Substitutions in a minibinder designed against pilus assembly protein CpaE

The target was pilus assembly protein CpaE from the Terrabacteria group, or possibly a single domain of it.

Target sequence: MIDLTLALQLRDAGLQWQPRSGDRFVVTSAELVDDVFHLADMVIEARELESGTIFAFNGTTEWALDSIAQEKTVWLPDEGQLRTALGRHFRSLSRDDAGFVVSLDDGAEFADRDPENAYARALLATLAHTAG

Starting binder sequence: PRQRKDIFVYREDGKRYAMIAEVIRDDPDGEYEEYRWEFAIEIEDDGLTNAEVVQEILEEFIRYLEENR

A model of the two together, with the target as the first chain:
């Protein structure tokens, strides 16, 4: 999963989030920063347990099109979402001794042991270049 | 590692609700997830978008946690 630090940098660099079912995010308040929230897209049966009732729902897709633009919410894009955001700049993903390497069409390379982080570093460099 | 929580927006008996549930178990076979109910509110304003509902439940949940700590 993408590091929260990289996700924060991407947001601050101007990465736009259009929330959809299945998306992940962190709330950066002290009470919630250790939790990862998912916008649910499925319904699971309600179950009675010792600790309380669990709700399971067969989900709907009503999450599409609206933005959750909150100061305290940070989108955690997945590998496919990061690659899509790179778009035409993306050339390849490879693996070497250091881990995963994302290569861009200008020859720039970004390495990380986590492929989502490698994509995130590449995207961050792309966003910084466009801004400047 | 971070604890996973899912947010649901649903309707029951003509009323709209939002719920936060803690994921208790990731099924290693991937068939289903098990949830523990943690927090829920009724959404009175039918004009709110799902994003606005998520914002509302998060704000209410933060307030609830602050009041119970």
């Amino acid at each position: 999963m993408i590091d929260l630090t990289l996700a924060l940098q991407l947001r601050d660099a101007g990465l736009q989030w259009q929330p959809r079912s299945g998306d992940r995010f962190v709330v950066t308040s002290a009470e919630l920063v250790d939790d990862v929230f998912h916008l649910a897209d499925m319904v699971i049966e309600a179950r009675e347990l010792e600790s309380g009732t669990i709700f399971a729902f067969n989900g709907t897709t009503e999450w599409a099109l609206d933005s959750i633009a909150q100061e305290k919410t940070v989108w955690l894009p997945d590998e496919g979402q990061l690659r899509t955001a790179l778009g035409r700049h993306f050339r390849s993903l490879s693996r070497d001794d250091a881990g995963f390497v994302v290569s861009l069409d200008d020859g720039a390379e970004f390495a990380d042991r986590d492929p989502e982080n490698a994509y995130a570093r590449a995207l961050l460099a792309t966003l910084a270049h466009t801004a400047g | 590692p971070r604890q996973r929580k899912d947010i649901f927006v649903y309707r029951e008996d003509g009323k709209r609700y939002a719920m936060i549930a803690e994921v208790i178990r990731d099924d290693p076979d991937g068939e289903y997830e098990e949830y523990r109910w943690e927090f829920a509110i009724e959404i009175e304003d039918d004009g709110l978008t799902n994003a606005e509902v998520v914002q509302e439940i998060l704000e209410e949940f933060i307030r609830y946690l602050e009041e119970n700590r």

All structures and outcomes reported here were predicted computationally, and none was tested by experiment.

In the first step, E66R ranked far better than the starting sequence. Glu66, near the end of the binder's helix, had placed a negative charge close to target Glu31. Arg66 instead lay against Glu31 and formed a salt bridge with it. Turning repulsion into attraction probably outweighed both the nearby positive charge of target Lys72 and the loss of a salt bridge between binder Glu34 and target Arg47. This variant became the parent sequence.

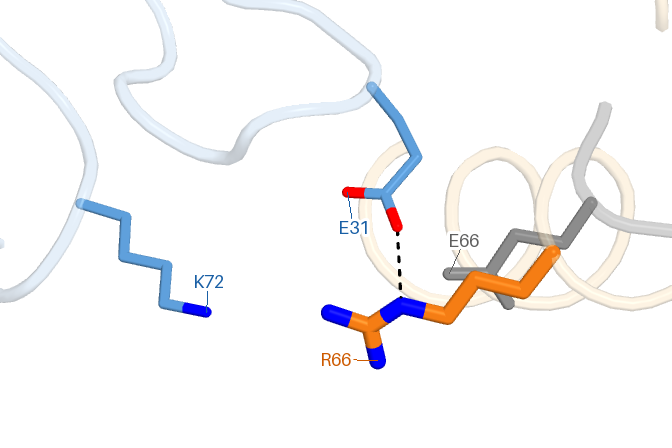
E66R is shown with target Glu31 and Lys72, with the old side chain in gray, the new one in orange and the target's residues in blue. Throughout, dashed lines are the polar contacts of just the one model drawn; the text counts only contacts that most of the models share.

K5R + Y35I ranked worse and was not kept. In the binder's first strand, Arg5 preserved the backbone pairing and the salt bridge to target Asp35, but no longer packed against that residue. In the third strand, Tyr35 had rested on target Phe55 and Phe57, whereas Ile35 only grazed target Ile44 and Ile54. Lost aromatic packing was a plausible cause, although either substitution could have contributed.

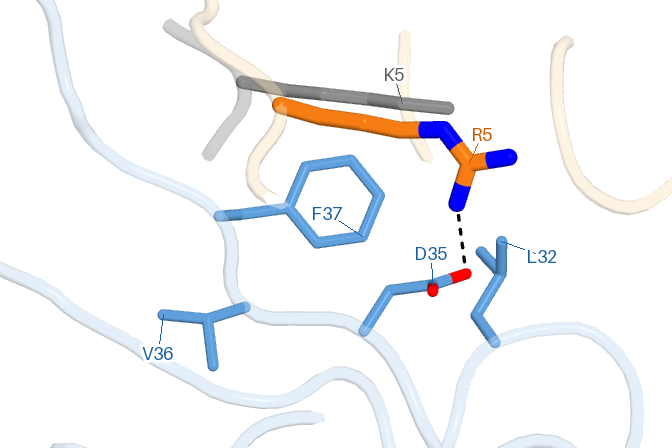
K5R is shown with target Leu32, Asp35, Val36 and Phe37.

The next substitution, N50Q, was predicted to be damaging, so the parent sequence stood. Asn50, at the start of the binder's helix, lay against target Trp63. The longer glutamine kept this contact and also reached target Leu65, but binder Val54 parted from target Ile68. The extra length may have disturbed the seating of the helix.

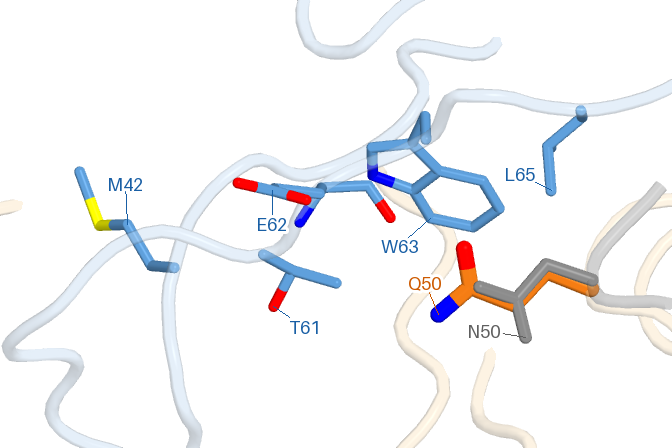
N50Q is shown among target Met42, Glu62, Trp63 and Leu65.

F8V + L65R was predicted to be tolerated, with no clear change in rank, and was not carried forward. Phe8 in the binder's first strand had covered target Ala40, Ile44 and Phe57, while the smaller valine met only target Val43. In the helix, Arg65 added a salt bridge to target Asp35, a hydrogen bond to the backbone of target Glu31 and contact with target Leu32. Gains at one site may have offset losses at the other.

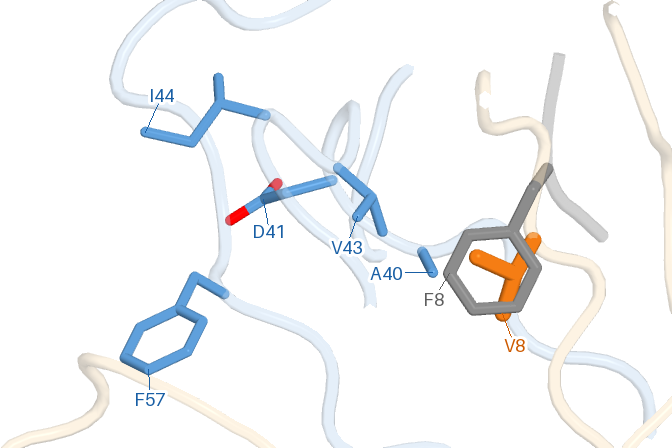
F8V is shown with target Ala40, Val43, Ile44 and Phe57.

With I62K, the design ranked about level with the parent sequence, which was retained. At this position in the binder's helix, lysine lay against target Glu31 and Leu32 just as isoleucine had. Its hydrocarbon stem apparently supplied similar packing, and its charged tip formed no salt bridge.

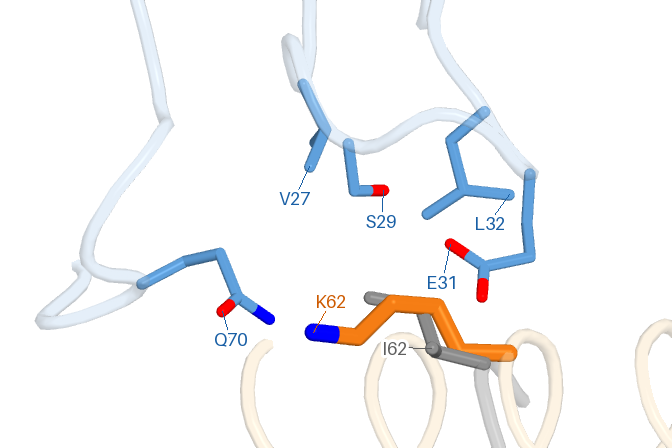
I62K is shown beside target Val27, Glu31 and Leu32.

R4V ranked worse and was set aside. Arg4 in the binder's first strand had packed against target His38, whereas valine scarcely reached target Val36 or His38. Binder Asp6 gained a hydrogen bond to His38, but binder Arg2 lost contact with target Asp35. Although valine generally suits strands, it was probably too short to replace the arginine here.

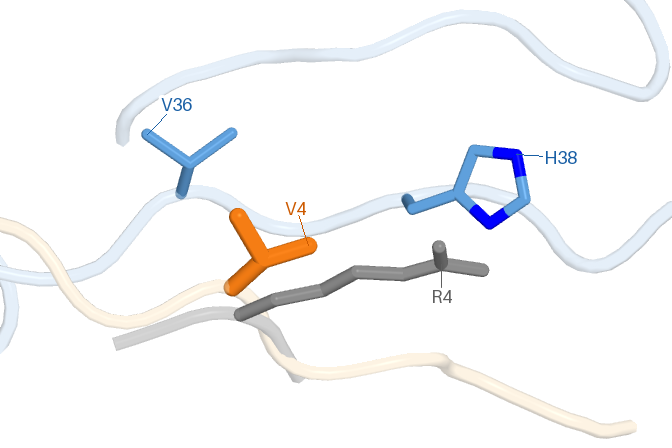
R4V is shown opposite target Val36 and His38.

The pair A51V + L58I left the rank essentially unchanged and was not adopted. Both positions lay in the binder's helix. Val51 kept contact with target Ile68 and added target Pro19, while Ile58 stayed on target Phe25 and Val27 but lost Phe37. Binder Val54 and Ile62 also drew away from target Ile68 and Glu31, respectively. The hydrophobic packing seemed to have been redistributed without net benefit.

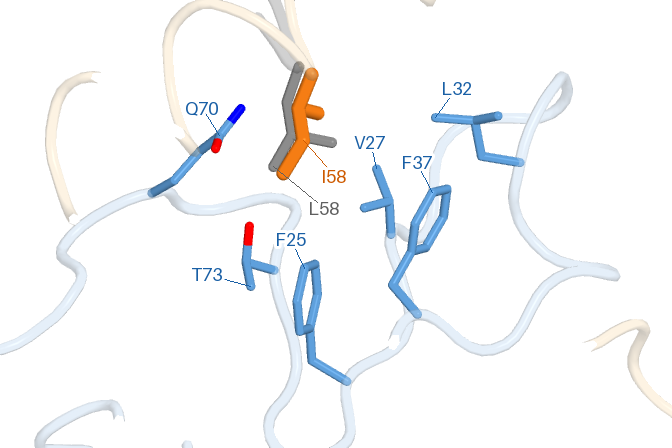
L58I is shown with target Phe25, Val27, Leu32 and Phe37.

N50I + L65P was predicted to be severely damaging and was discarded. Binder Ile50 still lay against target Trp63, but at the other end of the helix Pro65 made no stable contact, where leucine had touched target Glu31. The salt bridge from binder Arg66 to that glutamate disappeared, as did the contact of binder Leu58 with target Val27. Proline cannot donate a backbone hydrogen bond and may have distorted the helix, though its effect was not separated from that of N50I.

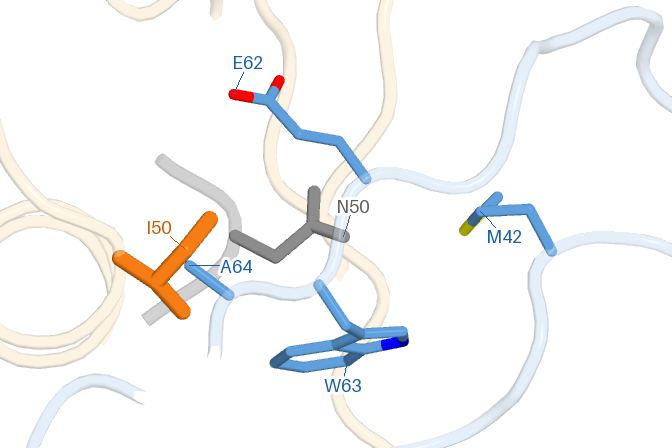
N50I is shown with target Met42, Glu62, Trp63 and Ala64.

E33R + L58I was predicted to be advantageous, and both substitutions joined E66R in the parent sequence. Glu33 in the binder's third strand had only brushed target Phe55 and Phe57. Arg33 formed a salt bridge with target Asp41, lay against target Met42 and paired its backbone with that of target Ala56. Elsewhere, binder Phe8 reached Ala56 and binder Tyr10 gained a hydrogen bond to target Arg47. Ile58 in the helix again kept target Phe25 and Val27 while giving up Phe37. The new contacts suggested a better anchored third strand, but neither substitution was tested alone.

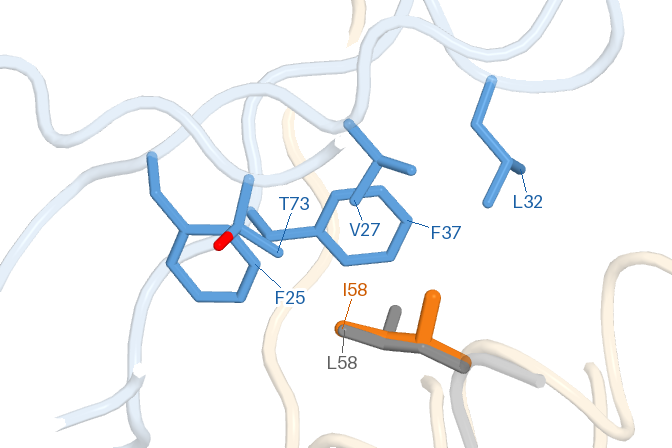
L58I is shown facing target Phe25, Val27, Phe37 and Thr73.

R33V ranked worse than this new parent sequence, so the arginine stayed. Valine preserved the backbone pairing with target Ala56 and the contact with target Met42, but could not form the salt bridge to target Asp41. Binder Val9 and Trp37 also lost contact with target Trp63 and Ile54, respectively. This single substitution supported the inference that the positive charge at position 33 contributed something beyond strand pairing.

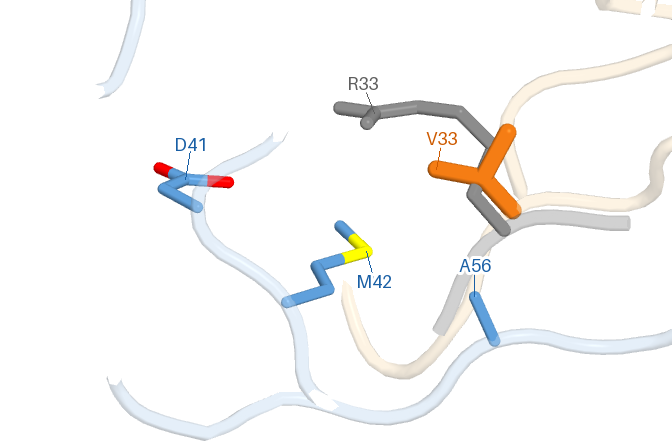
R33V is shown with target Asp41, Met42 and Ala56.

In the following step, G30I + R36H was predicted to be damaging and was dropped. The backbone of Gly30, in a binder loop, had formed a hydrogen bond with target Asn58, whereas Ile30 held no lasting contact. In the third strand, His36 settled against target Gly52, which arginine had only skimmed. Target Arg47 meanwhile lost its interactions with binder Tyr10 and Glu12. The loop may have needed the flexibility of glycine, although a cost from His36 could not be excluded.

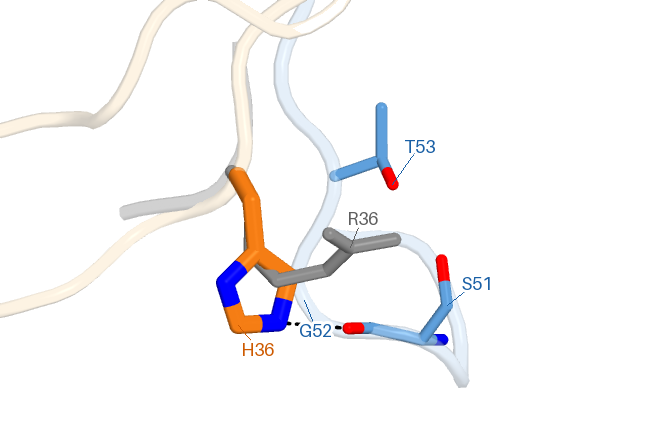
R36H is shown beside target Ser51, Gly52 and Thr53.

Q3R + A51F ranked worse, leaving the parent sequence in place. Arg3 in the binder's first strand kept its backbone pairing and added a salt bridge to target Asp35. In the helix, Phe51 retained alanine's contacts with target Asp66 and Ile68 and extended to target Pro19, Leu39 and Trp63. However, binder Arg2 and Phe8 parted from target Leu4 and Ala56, respectively, and binder Tyr10 lost its hydrogen bond to target Arg47. The local gains did not explain the outcome, which may have reflected a shift in the overall fit.

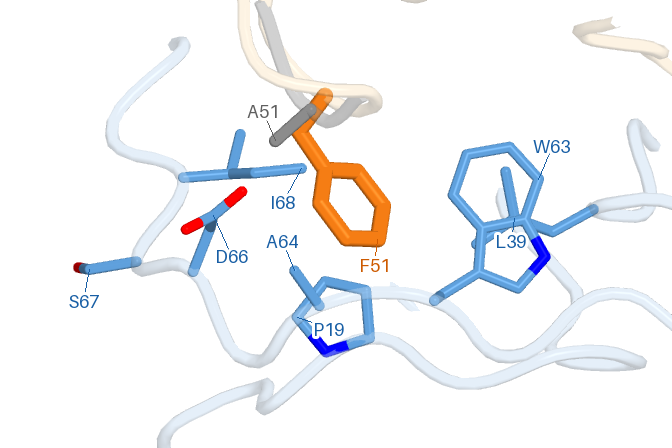
A51F is shown among target Pro19, Leu39, Trp63, Asp66 and Ile68.

V9I was predicted to be tolerated but offered no clear gain and was not retained. Both side chains rested on target Trp63 from the binder's first strand, and binder Ile7 gained contact with target Phe25. The site appeared to have room for an extra methyl group without needing it.

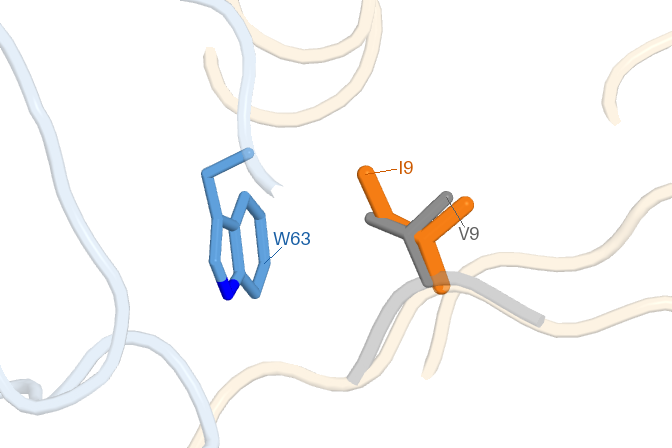
V9I is shown against target Trp63.

The variant carrying Y35G + Q55F ranked worse and was not taken further. Gly35 in the binder's third strand still paired with the backbone of target Ile54, but lacked the packing that tyrosine had made with target Ala56. Binder Trp37 also left Ile54, while binder Phe8 and Ala21 came into contact with it. In the helix, Phe55 lay against target Ile68 and Gln70 without glutamine's hydrogen bond to the latter. A more flexible strand, the missing tyrosine ring or the lost hydrogen bond could each have contributed.

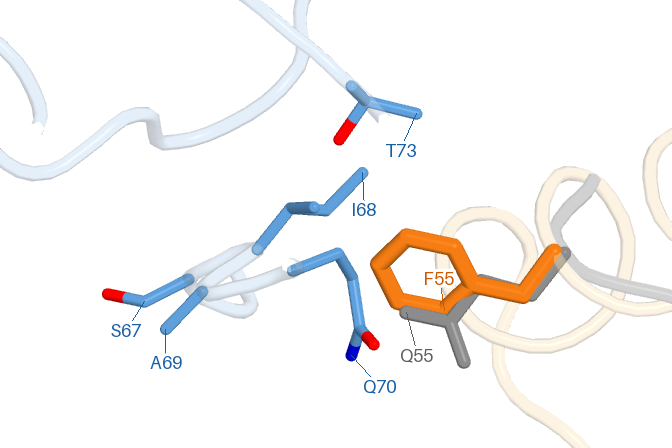
Q55F is shown with target Ile68, Ala69 and Gln70.

I7F + R66M ranked far worse than the parent sequence and was rejected. Phe7 in the binder's first strand kept its backbone pairing and its contact with target Phe37, and added target Phe25 and Trp63. Binder Ile58 lost Phe25, possibly crowded out by the ring. In the helix, Met66 still touched target Glu31 but could form no salt bridge. The result was consistent with the value of Arg66 in the first step, though Phe7 may have shared responsibility.

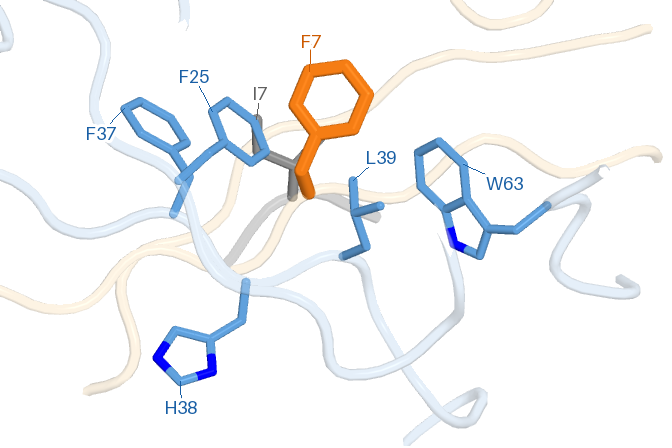
I7F is shown with target Phe25, Phe37, His38 and Trp63.

R4D + K5N was predicted to be highly damaging and was not kept. Like valine before it, binder Asp4 made only glancing contact with target Val36 and His38. Binder Asn5 maintained the backbone pairing with those residues but lost the salt bridge to target Asp35. Binder Gln3 also lost its backbone hydrogen bond to target Asp34, and binder Arg2 left target Leu4. Removing positive charge and adding an acid near these aspartates probably loosened the start of the first strand.

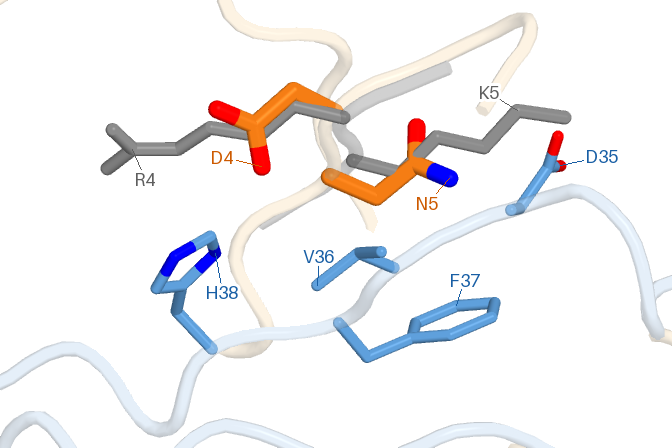
K5N and R4D are shown with target Asp35, Val36, Phe37 and His38.

The best design overall carried E33R + L58I + E66R. It ranked far better than the starting sequence, and its interface was predicted with confidence.

Final binder sequence: PRQRKDIFVYREDGKRYAMIAEVIRDDPDGEYREYRWEFAIEIEDDGLTNAEVVQEIIEEFIRYLRENR

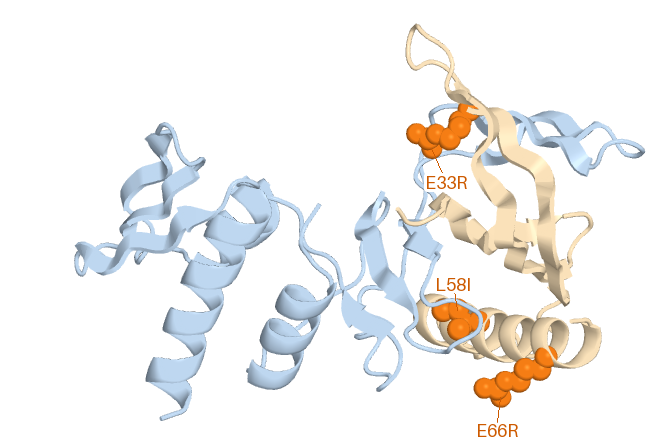
The final complex is shown with the target in pale blue, the binder in pale orange and the side chains that differ from the start as orange spheres.

Taken together, the predictions favored a binder that paired its first strand with the target backbone from Asp34 to Ala40 and its third strand with the stretch from Gly52 to Ala56, and that met the target's acidic residues with positive side chains. The clearest case was binder Arg66 opposite target Glu31, followed by binder Arg33 opposite target Asp41. Support for binder Lys5 opposite target Asp35 came only from paired substitutions. The long side chain of binder Arg4 was preferred beside target His38, and the compact binder Asn50 beside target Trp63. Medium-sized aliphatic side chains at binder positions 7, 9, 54 and 58 covered the hydrophobic surface formed by target Phe25, Val27, Phe37, Trp63 and Ile68, and there was some latitude at positions 9, 58 and 62.

The predictions disfavored an acid at binder position 66, valine at 4 or 33, and glutamine at 50. Less certainly, because the substitutions came in pairs, they favored keeping binder Gly30, Tyr35 and Gln55 and avoiding proline in the helix or phenylalanine at positions 7 and 51, where added local packing came with losses elsewhere in the interface.